Scientist: How does a binder grip a surface that mixes greasy methionines with charged side chains and the exposed backbone of a proline-containing loop? That is the problem at this site on the copper chaperone PCu(A)C from Zetaproteobacteria. Our binder is a 112-residue nanobody, numbered sequentially rather than by an antibody scheme.

The target is: MLLALLSASPAYADDLLIEDAWVRLSPPVADSTAAYMVVRNTGSESVKLTGVACDVADSAGMHAMRMDGNRMVMSPLSEVGIPANGEARFSPGGSHVMLMGLKHPLKEGEMVEIVFRLSDGENLTLSAPVRDMRAGHAQHSGMH

The starting nanobody is: EVQLVESGGGLVQAGGSLRLSCVASGIDISNNVIAWYRQPPGNERDWVATIRGDKSKEADSVKGRFTVSRDNAKNTLYLQMNSLEPEDTATYYCWDHMFFIWGQGTLVTVSS

Here is the predicted structure of the unmutated complex.
Amino acid sequence: MLLALLSASPAYADDLLIEDAWVRLSPPVADSTAAYMVVRNTGSESVKLTGVACDVADSAGMHAMRMDGNRMVMSPLSEVGIPANGEARFSPGGSHVMLMGLKHPLKEGEMVEIVFRLSDGENLTLSAPVRDMRAGHAQHSGMH
Amino acid sequence: EVQLVESGGGLVQAGGSLRLSCVASGIDISNNVIAWYRQPPGNERDWVATIRGDKSKEADSVKGRFTVSRDNAKNTLYLQMNSLEPEDTATYYCWDHMFFIWGQGTLVTVSS
């Protein structure tokens, strides 16, 4: 009798590590905020983030900052690639996860669950604390 | 260049008034979530007031004394500060929440 091993194909999520995840505390009246993290790929195949969701918001999306002429604008990203043995960075002033239509005001230290959709059809779930980045220099080179 | 530039700070007697301005360049602040923060000497930066569209809110410590407003034609945020108290002494910063940008700050000193 052959023992059938129920092996799923290796999921891309098994090769992904989340580092330095956090959600920015919004000022009162704001109905949106941003999440930041580093997604590292330890696997031998490239992976794409193809969507994002977050239960504290009506919707979530990935965005990048870019110049359009002499004006900075935000552009939605339908996907974000993570090279084999590489990373994708979501950082203040760069690419970020936008949380839109917050269902309640977030509090410092609250843990927010964020779910990425991956190119293999699997999900990657992470938990990120809300941080208040009040202190620092007038220029934002050291904002934490 | 993308920046926010605050102005209008200075030395004022308790009970006096000042109006701060924050002029934006390289971004359009119309309909953005824009806020004023302040950093008292030796302390962390505290929220003062926020405006989004036609909605605004001020911190309890300044409610009734400070009013935030915006002039979209000038791409400028304002903070009208009345009935100033020595505890209002701080460097005041404007913040664009949508683009994650701070200004350089303007110092307000309220003497007794």
């Amino acid at each position: 009798m052959l023992l059938a091993l129920l092996s799923a194909s290796p999921a891309y999520a098994d090769d992904l590590l989340i580092e330095d995840a956090w959600v920015r505390l919004s000022p009162p009246v704001a109905d949106s905020t941003a999440a930041y993290m580093v997604v590292r790929n330890t696997g031998s195949e490239s992976v794409k983030l193809t969507g994002v969701a977050c239960d504290v918001a009506d919707s979530a999306g990935m965005h990048a900052m870019r110049m359009d002429g002499n004006r900075m604008v935000m552009s939605p990203l339908s996907e974000v690639g993570i090279p084999a043995n590489g990373e994708a960075r979501f950082s203040p002033g760069g690419s970020h996860v936008m949380l839109m239509g917050l269902k309640h005001p977030l509090k410092e230290g609250e843990m927010v669950e964020i779910v990425f959709r991956l190119s293999d059809g699997e999900n990657l779930t992470l938990s990120a604390p809300v941080r208040d980045m009040r202190a620092g220099h007038a220029q934002h080179s050291g904002m934490h | 260049e993308v920046q926010l530039v605050e102005s209008g700070g200075g030395l004022v007697q308790a009970g006096g008034s000042l109006r701060l301005s924050c002029v934006a360049s390289g971004i359009d602040i119309s309909n953005n979530v824009i806020a004023w923060y302040r950093q008292p000497p030796g302390n962390e930066r505290d929220w003062v007031a926020t405006i989004r569209g036609d909605k605004s809110k001020e911190a309890d410590s300044v409610k009734g004394r400070f009013t935030v407003s915006r002039d979209n034609a000038k791409n400028t945020l304002y903070l009208q500060m009345n009935s100033l108290e020595p505890e209002d002494t701080a460097t005041y910063y404007c913040w664009d929440h949508m683009f994650f940008i701070w200004g350089q700050g303007t110092l307000v000193t309220v003497s007794s």

Colleague: All the structures and binding outcomes here are computed predictions, not measurements. Each mutant is built on the best design so far, the baseline, and compared with it.

Scientist: Can His97Phe, in the binder's CDR3, be regarded as beneficial for engaging the target?

Colleague: No, it is predicted to be detrimental. The histidine side chain hydrogen-bonds to target Arg24, Ser26 and the backbone of Ser32. Phenylalanine packs in the same place and keeps the main-chain bond to Arg24, but its ring cannot replace those polar links. Binder Thr50 also loses its hold on target Pro28.

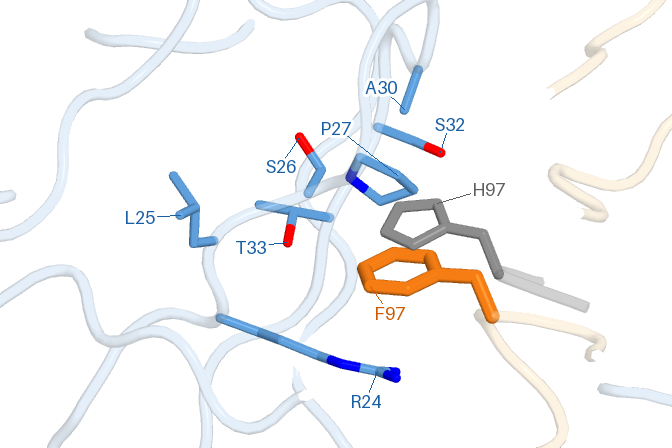
His97Phe near target Arg24, Ser26 and Ser32, with the old side chain gray, the new one orange and target residues blue. Each close-up shows one of several predicted models, with close polar atoms joined by dashes; the text goes by what most predictions agree on, which may be fewer bonds.

Scientist: What is the impact of Met98Leu, next along CDR3, on binding strength?

Colleague: Predicted strength is essentially unaffected. The binder's methionine only grazes target Ser32, Met65 and Met74, whereas leucine rests against Met74 and the target's own Met98. Meanwhile, binder His97 loses its side-chain bond to target Arg24, which may offset the added packing. Methionine stays.

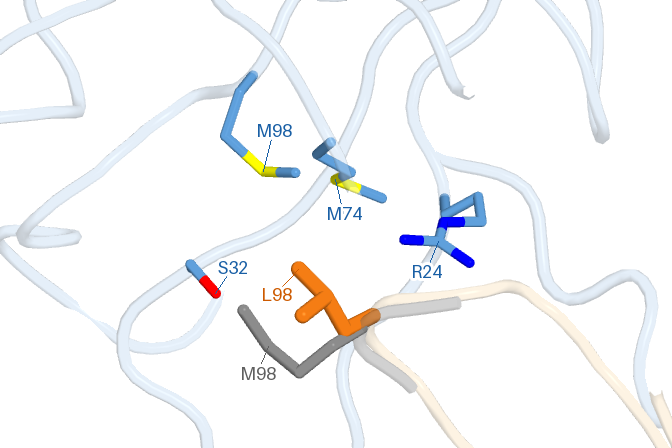
Binder Met98Leu beside target Arg24, Ser32, Met74 and Met98.

Scientist: How does Val33Thr, in CDR1, alter recognition of the target?

Colleague: Predicted recognition improves, and this mutant becomes the baseline. Both residues sit against target Ala30, so the contacts do not explain the gain. Threonine has much the same shape as valine, and its hydroxyl may simply suit the polar surroundings better.

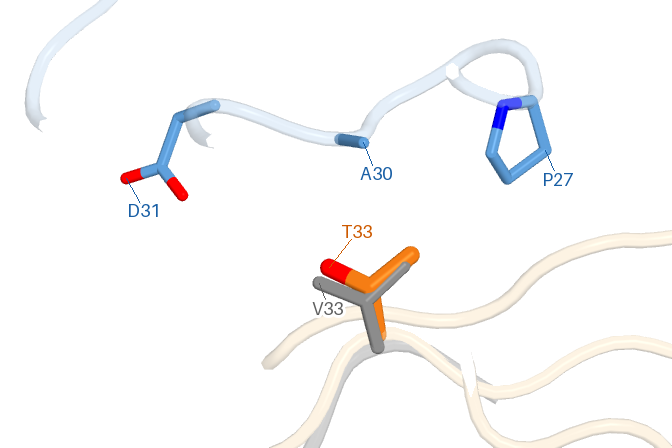
Val33Thr beside target Pro27, Ala30 and Asp31.

Scientist: With Thr33 in place, is the binder mutation Met98Trp beneficial?

Colleague: No, it is computed to be detrimental. Tryptophan trades methionine's glancing contacts for packing against target Met98. Other contacts appear, including a salt bridge from binder Asp46 to target Arg134, so the loss has no obvious source. Since leucine is tolerated, the bulkier indole may be awkward to accommodate.

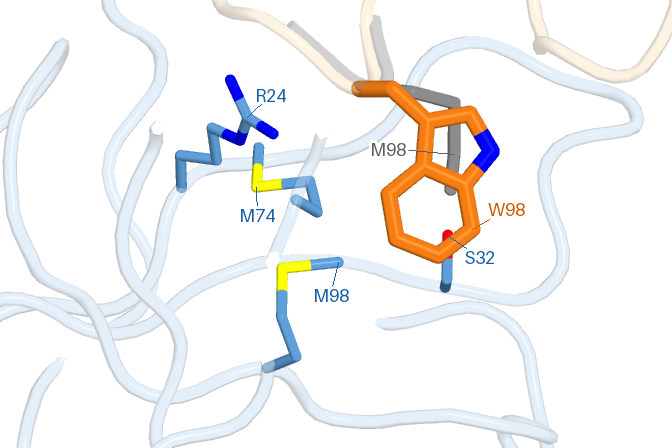
Binder Met98Trp with target Arg24, Ser32, Met74 and Met98.

Scientist: What does Arg52Asn, in CDR2, do to binding strength?

Colleague: Modelled strength stays about the same. Arginine forms a salt bridge with target Asp31 and a hydrogen bond to the backbone of Val29. Asparagine gives up the bridge but keeps that bond and packs against Val29, suggesting that the charge pair is replaceable. The baseline retains arginine.

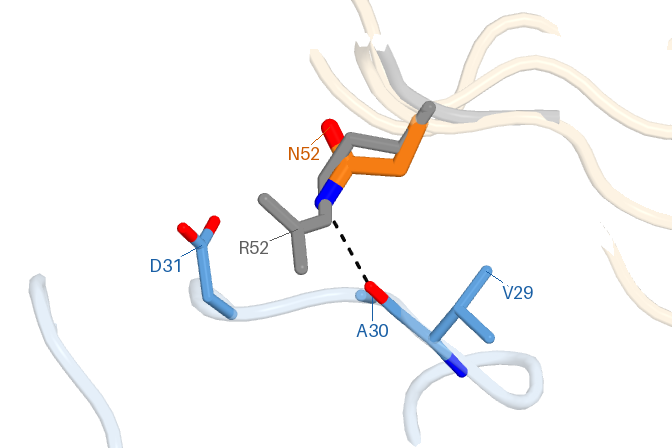
Arg52Asn beside target Val29, Ala30 and Asp31.

Scientist: How does Phe99Ser, in CDR3, change recognition?

Colleague: Predicted recognition worsens sharply. Phenylalanine lies across target Met65, Met72, Val73 and Met74, where flexible, sulfur-containing side chains suit an aromatic ring. The serine mutant cannot be placed reliably on the target, so its contacts are unknown. A small polar residue presumably leaves this hydrophobic patch uncovered.

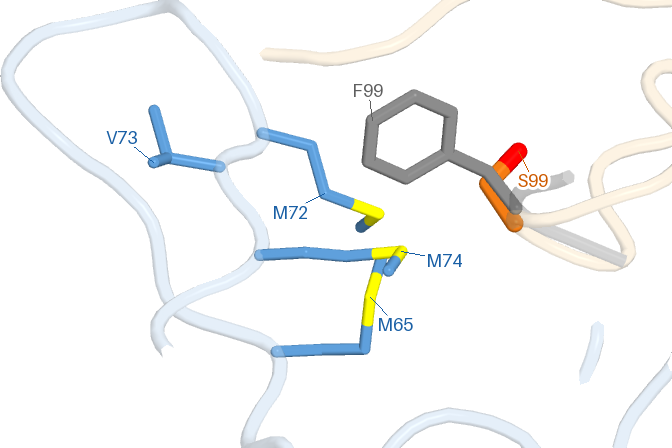
Phe99Ser with target Met65, Met72, Val73 and Met74.

Scientist: Back in CDR2, does Arg52Lys help engagement?

Colleague: No, it is expected to hurt. Lysine keeps the positive charge but only brushes target Val29 and Asp31, losing both the backbone hydrogen bond and the salt bridge. Binder Val2 also leaves target Met67. Given that asparagine is tolerated, reaching the loop backbone seems to matter more than carrying a charge.

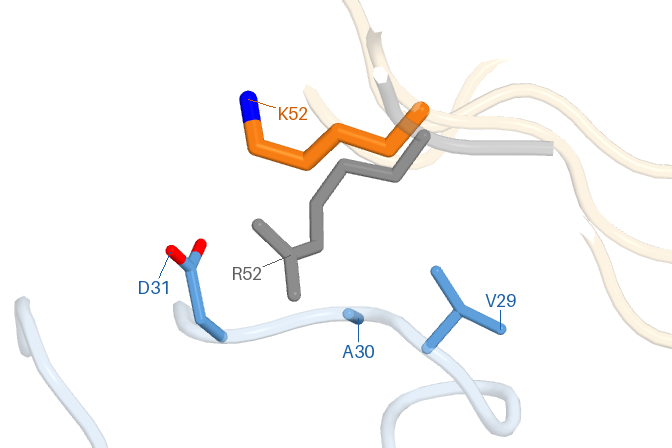
Arg52Lys beside target Val29, Ala30 and Asp31.

Scientist: What is the impact of Thr33Leu, in CDR1?

Colleague: Predicted binding strength decreases greatly. Threonine nestles against target Ala30, while leucine yields no trustworthy bound arrangement. Valine and threonine are both compact and branched near the backbone, so the longer leucine probably crowds the target loop.

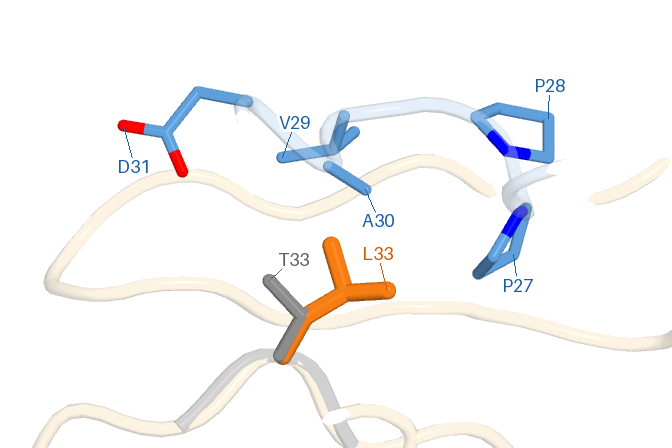
Thr33Leu, laid onto the earlier design's pose, beside target Pro27 through Asp31.

Scientist: How does Ser56Ala, in CDR2, affect recognition?

Colleague: Modelled recognition is essentially unchanged. Either residue merely skims target Val29, so the hydroxyl appears to contribute little. Binder Arg45 picks up contact with target Arg134, and binder Trp102 with target His144, without evident benefit. Serine stays.

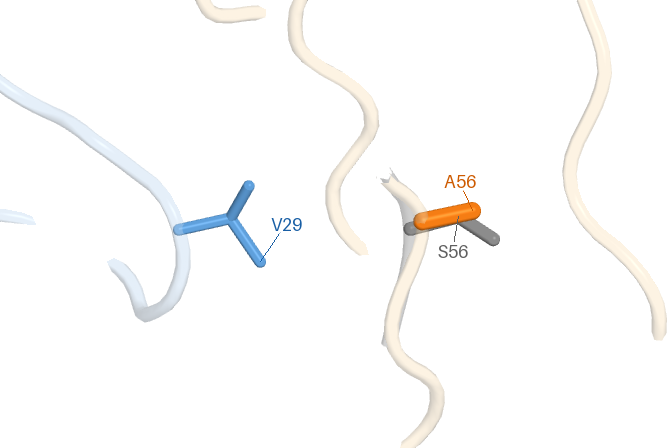
Ser56Ala near target Val29.

Scientist: Can Ile27Leu, in CDR1, be counted as beneficial?

Colleague: No, it is predicted to be inconsequential. Isoleucine lightly touches target Arg71 and Met72. Leucine bonds to Arg71 through its main chain, and binder Arg45 gains contact with target Arg134. These additions bring no clear advantage, and the mutation is not carried forward.

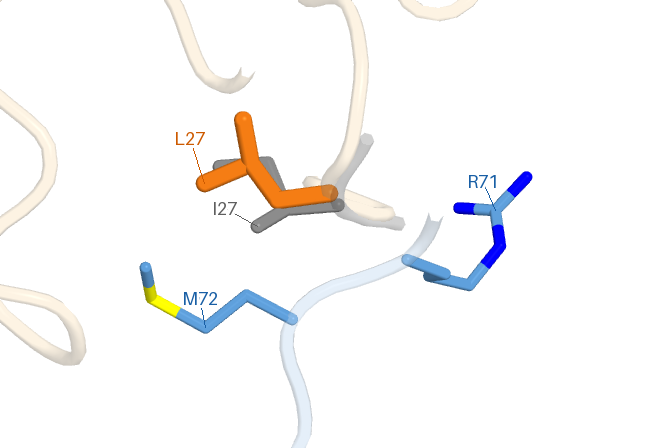
Ile27Leu near target Arg71 and Met72.

Scientist: What happens to binding strength with Phe99Val, in CDR3?

Colleague: It falls steeply in the prediction. Valine still meets target Met65 and Met72 but no longer reaches Val73 or Met74. Taken with the serine mutant, this suggests that being hydrophobic is not enough: the side chain also needs the breadth to span the patch.

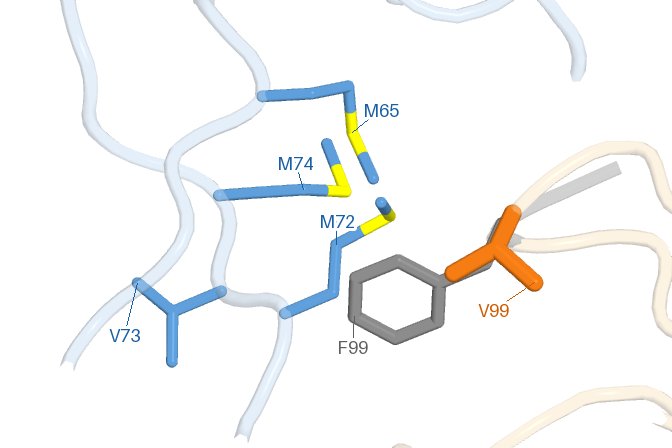
Phe99Val with target Met65, Met72, Val73 and Met74.

Scientist: How does the neighbouring Phe100Thr alter recognition?

Colleague: Computed recognition improves, so Thr100 joins Thr33 in the baseline. Phenylalanine leans on target Arg24 and Pro92, and threonine on Arg24 and Met133. A smaller, polar side chain may sit more comfortably beside the charged arginine, though no new hydrogen bond accounts for the gain.

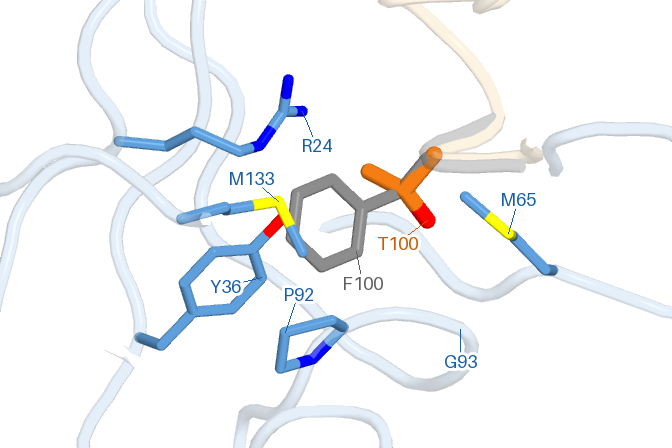
Phe100Thr among target Arg24, Tyr36, Pro92 and Met133.

Scientist: On this baseline, is His97Phe beneficial?

Colleague: No, here it is predicted to be severely detrimental. The side-chain bonds to target Arg24, Ser26 and Ser32 disappear again. Binder Thr50 lets go of target Pro28, and binder Arg52 loses its bond to the target's Val29 backbone. New packing, including the ring against target Thr33, apparently cannot replace that polar network.

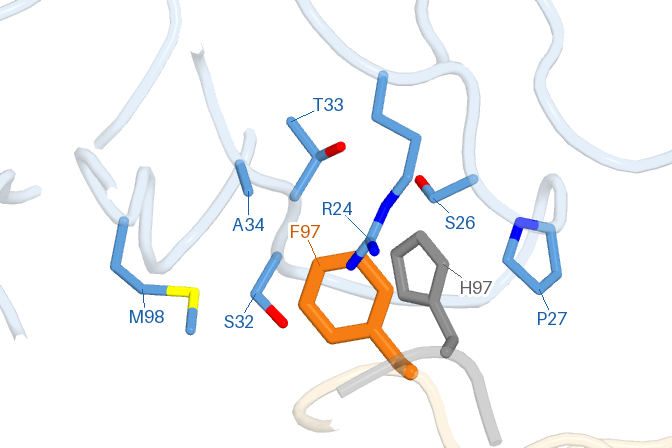
His97Phe among target Arg24, Ser26, Ser32 and Thr33.

Scientist: What impact does His97Asp have on binding strength?

Colleague: Predicted strength increases, and Asp97 enters the baseline. Aspartate forms a salt bridge with target Arg24 while keeping the main-chain bond to it and the hydrogen bond to Ser26, though the Ser32 bond goes. Binder Ala35 also settles against target Pro27, and binder Thr50 against target Val29. The position seems to reward hydrogen bonding, which phenylalanine's ring lacks, and a complementary charge still more.

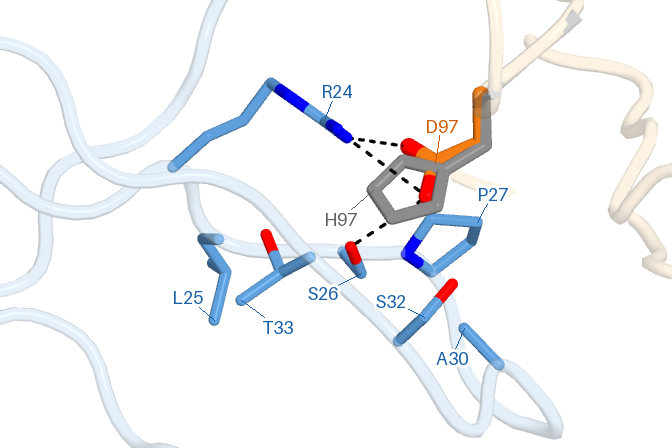
His97Asp among target Arg24, Ser26, Pro27 and Ser32.

Scientist: How does Ser56Thr, in CDR2, change recognition?

Colleague: Recognition is predicted to stay about the same. Despite its extra methyl group, threonine only grazes target Val29, as serine does. Like the alanine mutant, this points to a position on the rim of the interface, and the baseline stands.

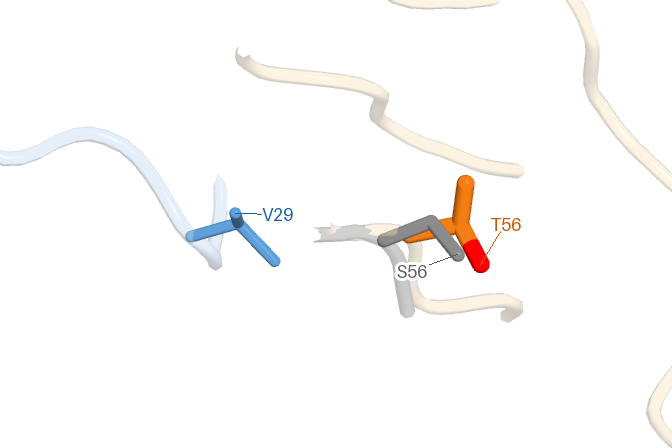
Ser56Thr near target Val29.

Scientist: Is Lys57Ala, beside it, beneficial for engagement?

Colleague: No, its computed effect is negligible. Lysine makes faint contact with target Pro28 and Val29, and alanine with Val29 alone. Neither the long chain nor its charge seems to do much here. Lysine remains.

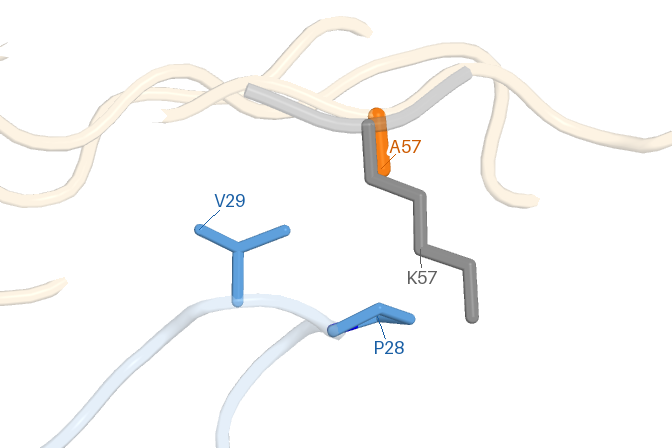
Lys57Ala near target Pro28 and Val29.

Scientist: What does Ala35Ile, in CDR1, do to binding strength?

Colleague: Modelled strength drops markedly. Isoleucine touches target Pro27 just as alanine does, but binder Thr50 loses its packing against target Pro27 and Pro28, along with its bond to the Pro28 backbone. The added bulk probably props the loop away from the binder.

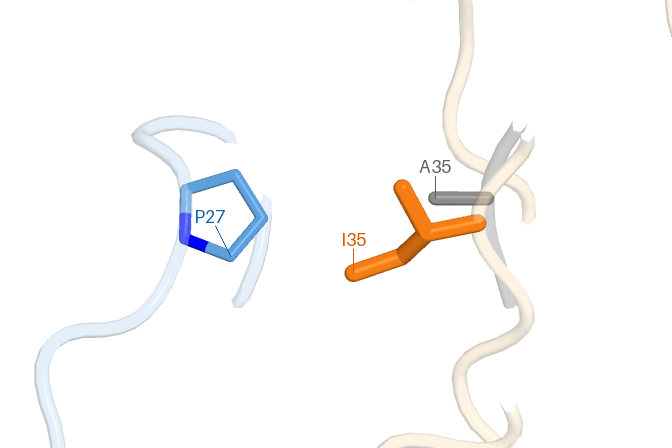
Ala35Ile beside target Pro27.

Scientist: Which design comes out best overall?

Colleague: Val33Thr/His97Asp/Phe100Thr, which is predicted to be far better than the starting nanobody and has a confidently modelled interface.

Its sequence is: EVQLVESGGGLVQAGGSLRLSCVASGIDISNNTIAWYRQPPGNERDWVATIRGDKSKEADSVKGRFTVSRDNAKNTLYLQMNSLEPEDTATYYCWDDMFTIWGQGTLVTVSS

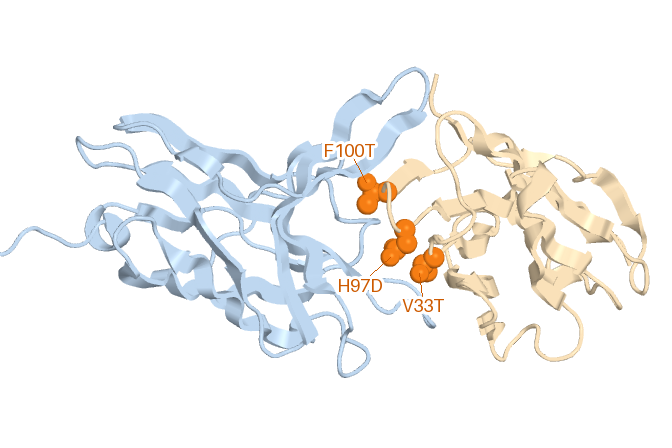
The whole final complex, with the target pale blue, the binder pale orange and the Val33Thr/His97Asp/Phe100Thr side chains as orange spheres.

Scientist: So what does this target want from a binder?

Colleague: The predictions favor a broad hydrophobic side chain, Phe99, over the target's methionine patch, and an acidic one, Asp97, engaging target Arg24 and Ser26. Next to that arginine, they prefer threonine to phenylalanine at binder position 100.

Along the target loop from Pro27 to Asp31, they favor compact binder residues, Thr33 and Ala35, with Thr50 and either arginine or asparagine at 52 bonding to the loop's backbone. Binder positions 27, 56 and 57 tolerate the substitutions tried, and 98 accepts methionine or leucine.

They argue against shrinking binder residue 99, adding bulk at 33 or 35, and placing phenylalanine at 97, tryptophan at 98 or lysine at 52. In short, the predictions favor covering the methionines, pairing with the arginine and leaving the loop room to come close.